Q: What is the target?

A: It is a PilZ domain-containing protein from Leptospira, possibly just one domain of it. The binder is a nanobody.

Q: These are the starting sequences.

Target: MKPNHYTEIPANFTLNLEVLADYDIHKHISARGITFIHPNPFDVSAIIKVSLKMISLTGSVDFLVKVLKCTRSEGEKLYELHCNFYDTNAEKEDEVLGFIKSF

Nanobody: QVQLVETGGGSVQAGDSLTLSCAASERILSNSFVGWYRQVPGKEREPVAALFWGSGNPNYADSVEGRFTISRDNAKNTMYLRMSSLKPEDTAVYYCAANDVSRPRRYFDYWGQGTQVTVSS

Predicted starting complex, target first:
């Protein structure tokens, strides 16, 4: 199991998530990724298109992730997801992580 | 220590255009985010536009999308906000901001002093 470096997405961001039905399973999976809380679970190994928005801005940063872990939180029906960047490069990963860290 | 200096503010009429500039005292790194905020007296500072320095990919507030354009010139270490179709509601002090990629997670680390934009009817 590879070590993962996750950046938590805080509550002032909105995530739009689209599970992709057709994807190339031979694409690169990054060692970096994101973690977030979501009201619905997602299957491990699902490929998701993420559109990440800061609440006060209309533009989005769009990227693909692969779900590596989905854990239900006790007390509420909330799920903690750990997803690695999928089919991306270092510059795009820096943009996503930089966007999260700047806002 | 990065210093940011806004220029280009002033008074114009509704419908006019104006371009703001923000020069940085040190090189802005390719993985930095930069942006523009504005503030009307008595109200909280609000984001107007932001971009990722490396790609130039922009983000805009709903109220300005389609009218304002954020851009940067890497060689001049300067970012711009081109404002067109200005409305009286755009009257505010405009601030530029940038992050410091070497520091722990923060919103923007560096802020300019602000430049006034006034739009008359």
């Amino acid at each position: 199991m590879k070590p993962n470096h996750y950046t938590e997405i805080p509550a002032n961001f909105t995530l739009n998530l689209e599970v992709l039905a057709d994807y190339d399973i031979h694409k690169h999976i990054s060692a970096r990724g994101i973690t977030f809380i979501h009201p619905n679970p997602f299957d491990v190994s699902a490929i998701i298109k993420v559109s990440l928005k800061m609440i006060s801005l209309t533009g989005s940063v769009d990227f693909l992730v692969k779900v590596l872990k989905c854990t239900r939180s006790e007390g509420e029906k909330l799920y903690e997801l750990h997803c690695n960047f999928y089919d991306t490069n270092a510059e795009k990963e820096d943009e996503v992580l930089g966007f999260i860290k700047s806002f | 220590q990065v210093q940011l200096v806004e220029t280009g503010g002033g008074s114009v009429q509704a419908g006019d255009s104006l371009t703001l500039s923000c020069a940085a005292s040190e090189r802005i790194l390719s993985n930095s985010f930069v942006g523009w905020y504005r503030q009307v007296p008595g109200k909280e500072r609000e984001p107007v536009a932001a971009l990722f320095w490396g790609s130039g990919n922009p983000n805009y507030a709903d109220s300005v999308e389609g009218r304002f354009t954020i851009s940067r010139d890497n060689a001049k270490n300067t970012m711009y906000l081109r404002m067109s179709s200005l409305k009286p509601e755009d009257t505010a002090v405009y601030y530029c901001a940038a992050n410091d990629v070497s520091r722990p997670r923060r919103y923007f680390d560096y802020w300019g002093q602000g430049t006034q934009v006034t739009v008359s009817s």

Where is the site?

A: It spans the target's helix from Glu91 to Ser102, the terminal Phe103, and the loop from Ser56 to Ser60 leading into Val61. Numbering is sequential along each chain, not by an antibody scheme, and all substitutions are in the binder. Structures and binding outcomes alike are computational estimates, not measurements.

Q: Phenylalanine 33 to asparagine: keep or toss?

A: Toss; predicted binding worsens. In CDR1, Phe33 rests against the target's Glu95, Gly98, Phe99, Ser102 and Phe103. The mutant has no reliable placement, but a small polar amide probably cannot cover that broad surface.

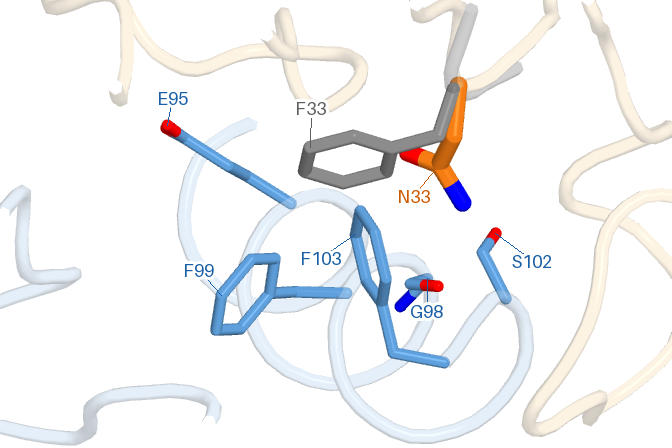
Phenylalanine 33 to asparagine on the earlier pose, with the old side chain gray, the new one orange, and target residues including Phe99 and Phe103 blue. Each close-up shows one of several predicted models, with close polar atoms joined by dashes; the text counts only contacts that most of the models share.

Q: Do serine 55 to lysine and arginine 105 to lysine improve binding?

A: No, they are predicted to make it worse. Ser55 in CDR2 only grazes the target's Glu91 and Glu95, and Arg105 in CDR3 brushes its Lys101. The mutant's pose is uncertain, and such faint contacts do not explain the loss.

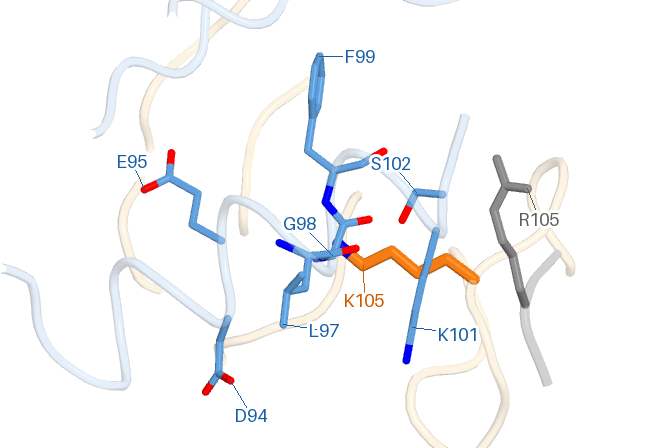
Arginine 105 to lysine on the earlier pose, near the target's Lys101 and Ser102.

Q: How do asparagine 59 to glycine and tyrosine 107 to methionine affect affinity?

A: Predicted affinity decreases. Asn59 in CDR2 lies against the target's Leu57, and Tyr107 in CDR3 against its Phe103. No dependable pose emerges. Removing one side chain and an aromatic ring may weaken both ends of the site, though either substitution could be responsible.

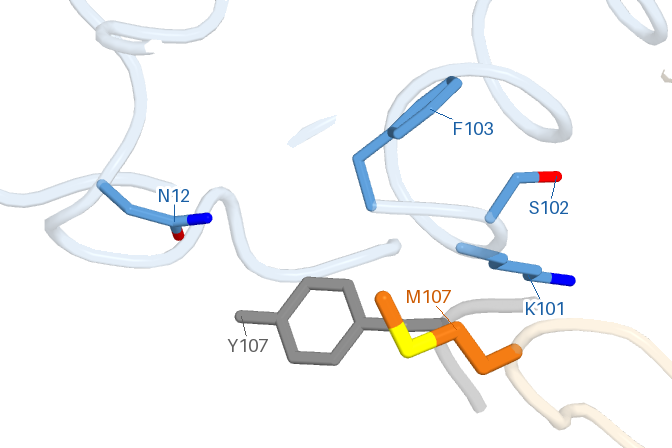
Tyrosine 107 to methionine, with the target's Lys101, Ser102 and Phe103.

Q: Arginine 106 to histidine with phenylalanine 108 to alanine: keep or toss?

A: Toss; modelled binding worsens. Both are in CDR3, where Arg106 skims the target's Lys101 and Ser102, while Phe108 covers Ser102 and Phe103. The mutant cannot be placed confidently. Alanine may leave a gap, but its effect cannot be separated from histidine's.

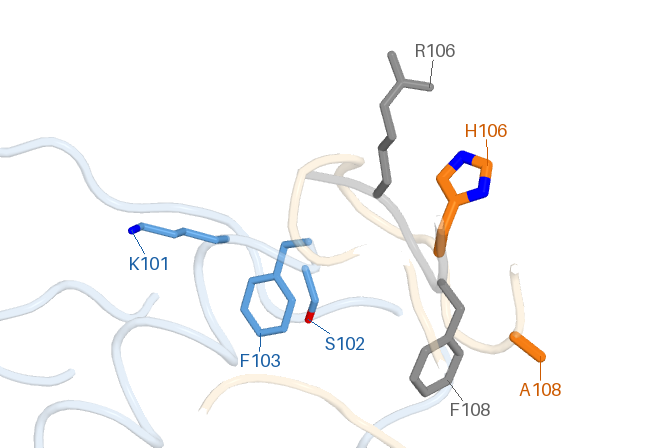
Arginine 106 to histidine and phenylalanine 108 to alanine, beside the target's Lys101, Ser102 and Phe103.

Q: Does phenylalanine 52 to valine improve binding?

A: No, it is expected to weaken it. This CDR2 ring leans on the target's Asp94 and Glu95. Valine's contacts are unresolved, though its short, branched side chain plausibly fails to reach the helix.

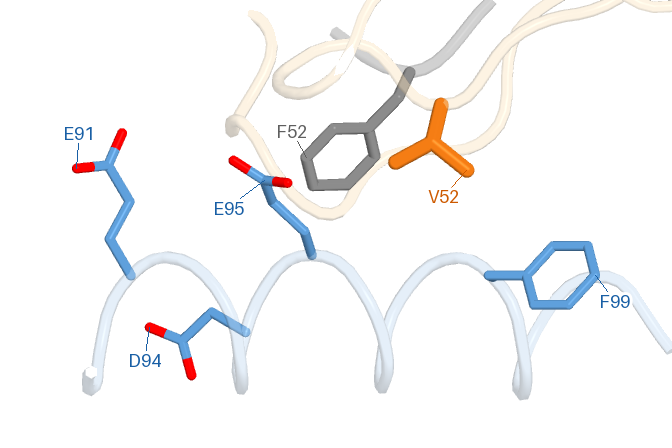
Phenylalanine 52 to valine, with the target's Glu91, Asp94 and Glu95.

Q: What does phenylalanine 108 to threonine do to affinity?

A: Computed affinity falls, and the pose becomes unreliable. Here the ring covering the target's Ser102 and Phe103 is the only thing changed. Threonine may be too small and polar for that spot.

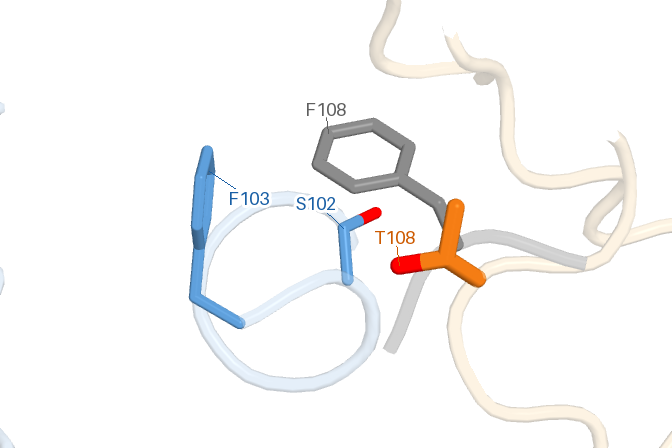
Phenylalanine 108 to threonine on the earlier pose, beside the target's Ser102 and Phe103.

Q: Phenylalanine 52 to tyrosine: keep or toss?

A: Toss; predicted binding worsens. The ring that meets the target's Asp94 and Glu95 remains, yet no convincing pose results. The added hydroxyl may crowd the interface or be buried without a partner. Together with valine, this suggests a narrow fit.

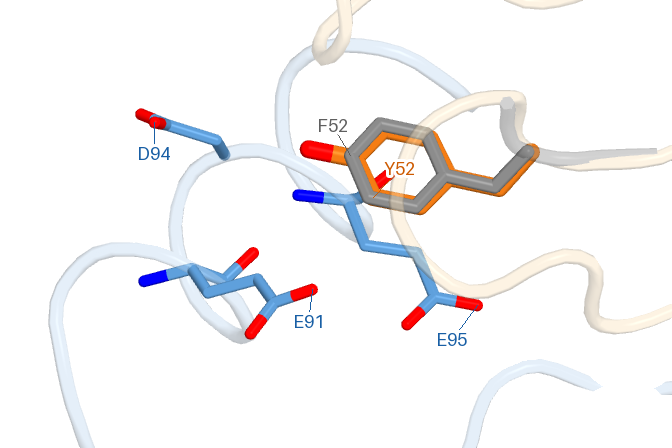
Phenylalanine 52 to tyrosine on the earlier pose, near the target's Glu91, Asp94 and Glu95.

Q: Do phenylalanine 33 to proline and tyrosine 107 to aspartate improve binding?

A: No, they worsen it in the prediction. Both original rings touch the target's Phe103, and Phe33 also spans the helix. The new arrangement is uncertain. Proline may distort CDR1, while aspartate would bring charge to a hydrophobic surface.

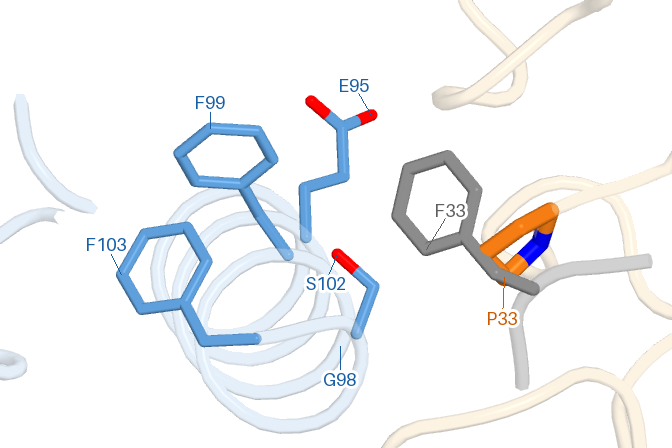
Phenylalanine 33 to proline, with the target's Glu95, Gly98, Phe99 and Phe103.

Q: Evaluate asparagine 59 to histidine with phenylalanine 108 to leucine.

A: Predicted affinity increases greatly, and this mutant becomes the current lead. His59 keeps asparagine's contact with the target's Leu57, reaches Phe99, and hydrogen bonds to the backbone of Thr58. Leu108 only grazes the target's Ser102, where phenylalanine covers both Ser102 and Phe103. Histidine's mix of packing and hydrogen bonding looks the likelier explanation, but this pair alone cannot establish that.

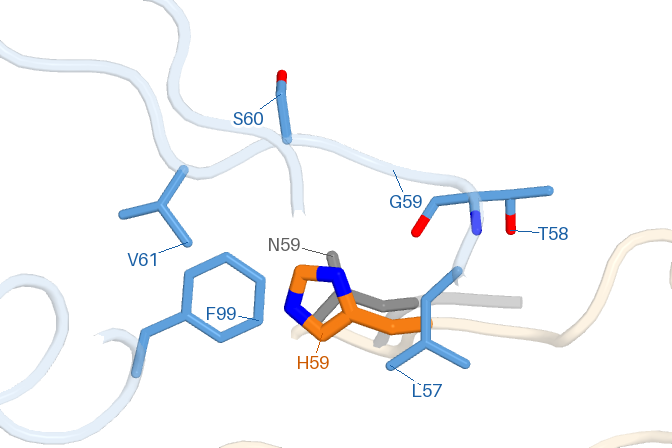
Asparagine 59 to histidine, with the target's Leu57, Thr58 and Phe99.

Q: Glycine 54 to isoleucine with histidine 59 to tyrosine: keep or toss?

A: Toss; modelled binding is weaker than the current lead's. In CDR2, Ile54 presses on the target's Glu91, which glycine hardly reaches. Tyr59 retains the target's Phe99, adds Val61 and hydrogen bonds to Glu95, but gives up Leu57 and the Thr58 bond. The binder's Tyr107 also loses a backbone hydrogen bond to the target's Lys101. The new contacts may not make up for those lost.

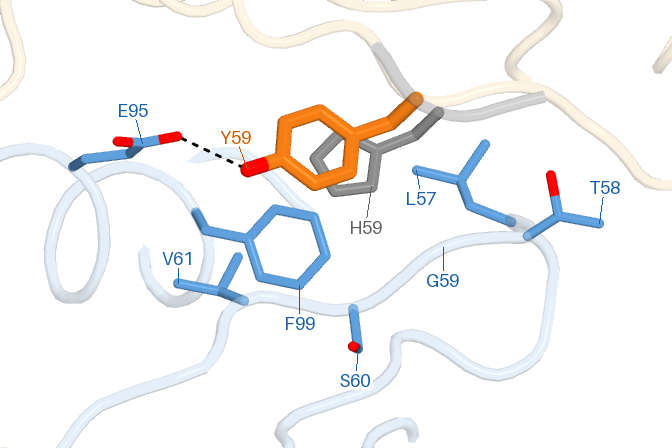
Histidine 59 to tyrosine, with the target's Leu57, Thr58, Val61, Glu95 and Phe99.

Q: Does histidine 59 to asparagine improve binding?

A: No, predicted binding is far worse, with no trustworthy pose. This reversion leaves Leu108 in place, so it isolates histidine's importance in the current lead. Asparagine probably cannot match the ring's reach across the target's Leu57, Thr58 and Phe99. Whether leucine itself helps remains unknown.

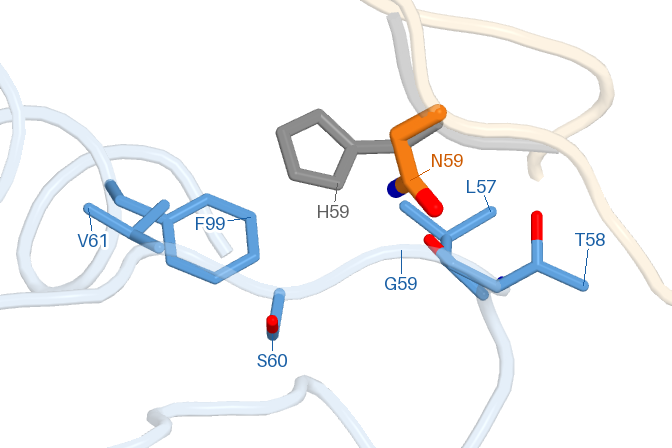
Histidine 59 to asparagine on the earlier pose, near the target's Leu57, Thr58 and Phe99.

Q: How do asparagine 31 to tyrosine and glycine 54 to asparagine affect affinity?

A: Expected affinity drops sharply. Asn31 in CDR1 sits against the target's Asp94, and Gly54 lies just within reach of Glu91. The mutant has no settled pose. Larger side chains may crowd this end of the helix, or CDR2 may need glycine's flexibility.

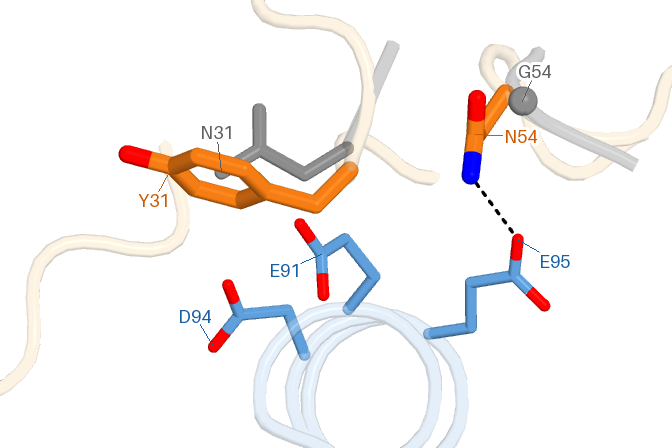
Asparagine 31 to tyrosine and glycine 54 to asparagine, near the target's Glu91, Asp94 and Glu95.

Q: Phenylalanine 33 to tryptophan: keep or toss?

A: Keep; predicted binding improves, making this the current lead. Trp33 retains the target's Glu95, Gly98, Phe99 and Phe103, trades Ser102 for Val61, and hydrogen bonds to the backbone of Glu95. A broader ring with an NH donor seems to suit this surface, where asparagine offers hydrogen bonding without the bulk.

Nearby contacts shift too. The binder's Ser30 and Asn31 gain hydrogen bonds to the target's Glu91 and Asp94, respectively, and its Tyr37 meets Phe103. Meanwhile, the binder's Phe52 leaves Asp94, its His59 leaves Phe99, and its Asn57 loses a hydrogen bond to Glu95.

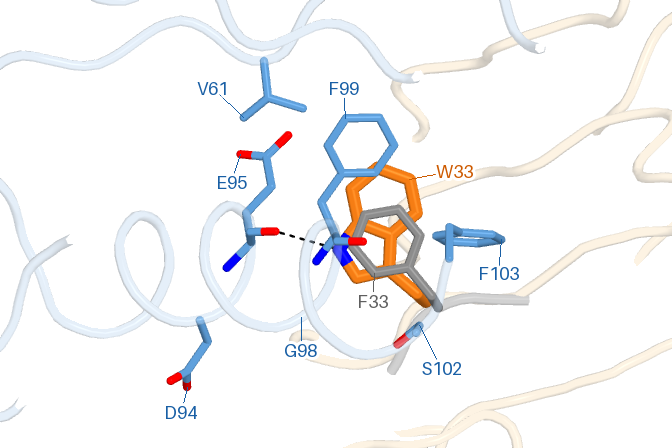
Phenylalanine 33 to tryptophan, with the target's Val61, Glu95, Gly98, Phe99 and Phe103.

Q: Do valine 34 to proline and leucine 108 to isoleucine improve binding?

A: No, computed binding is much worse. Val34 in CDR1 scarcely touches the target's Phe103, while Leu108 now rests on Ser102 and Phe103. The mutant's pose is unreliable. Proline could disturb the backbone beside Trp33, or isoleucine's different branching could fit poorly.

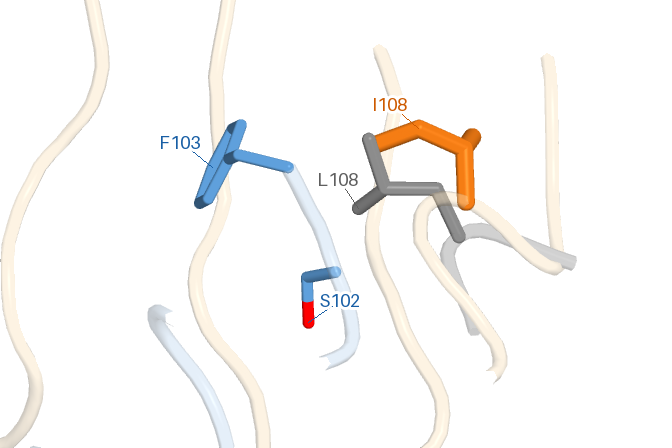
Leucine 108 to isoleucine on the earlier pose, beside the target's Ser102 and Phe103.

Q: Evaluate serine 30 to threonine with serine 55 to leucine.

A: Predicted affinity decreases. Ser30 in CDR1 hydrogen bonds to the target's Glu91, whereas threonine makes no lasting contact. Leu55 lies against the target's Glu91, Lys92 and Glu95, where serine only brushes Glu95, and the binder's Phe52 shifts from Glu91 to Asp94. Nonpolar bulk among charged residues may be poor compensation for the lost bond.

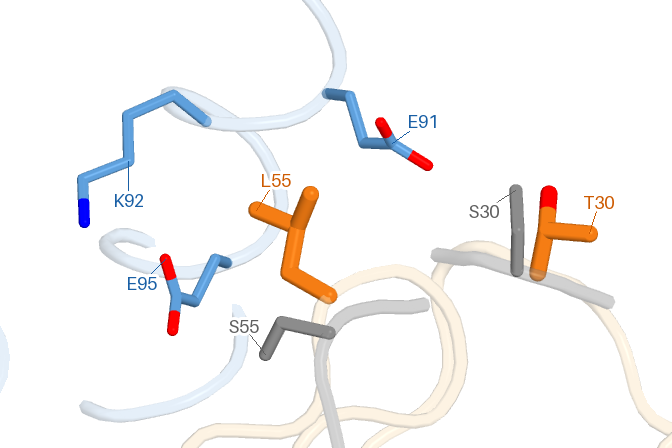
Serine 30 to threonine and serine 55 to leucine, with the target's Glu91, Lys92 and Glu95.

Q: Valine 34 to glycine with leucine 108 to arginine: keep or toss?

A: Toss; modelled binding worsens. Neither new residue stays in contact with the target, so Val34's light touch on Phe103 and Leu108's cover of Ser102 and Phe103 both disappear. Arginine may prefer solvent to this patch, and glycine may loosen the support for Trp33.

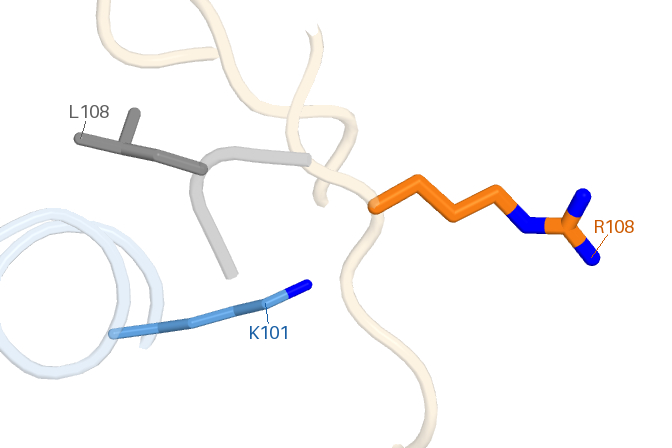
Leucine 108 to arginine, with the old binder laid onto the new pose near the target's Lys101.

Q: Which design comes out best overall?

A: The one carrying Trp33, His59 and Leu108. It has a confidently modelled interface and is predicted to bind far better than the start.

Final nanobody: QVQLVETGGGSVQAGDSLTLSCAASERILSNSWVGWYRQVPGKEREPVAALFWGSGNPHYADSVEGRFTISRDNAKNTMYLRMSSLKPEDTAVYYCAANDVSRPRRYLDYWGQGTQVTVSS

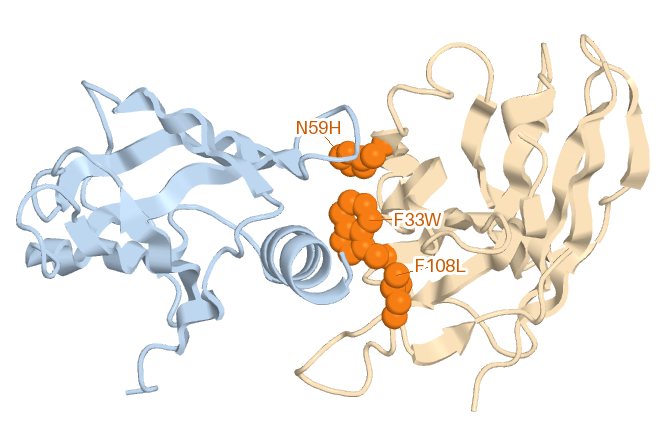
The final complex, with the target pale blue, the binder pale orange, and side chains differing from the start as orange spheres.

Q: What does this target want from a binder?

A: The predictions favor a large aromatic at binder position 33, with tryptophan the best tried, spanning the target's Val61, helix and Phe103. They favor histidine at 59 against the target's Leu57 and Thr58, where the binder's Tyr60 adds backbone hydrogen bonds. Position 52 prefers phenylalanine to valine or tyrosine, and 108 seems to need a sizeable hydrophobic side chain, such as leucine, over the target's Ser102 and Phe103.

Polar contacts complete the modelled interface. The binder's Ser30, Asn31 and Asn99 hydrogen bond to the target's Glu91, Asp94 and Ser102, respectively, and its Arg106 forms a salt bridge with Asp94.

The predictions argue against small polar residues at 33 or 108. More tentatively, because these come from paired substitutions, they discourage proline at 33 or 34, charge at 107 or 108, and extra bulk at 30, 31, 54 or 55.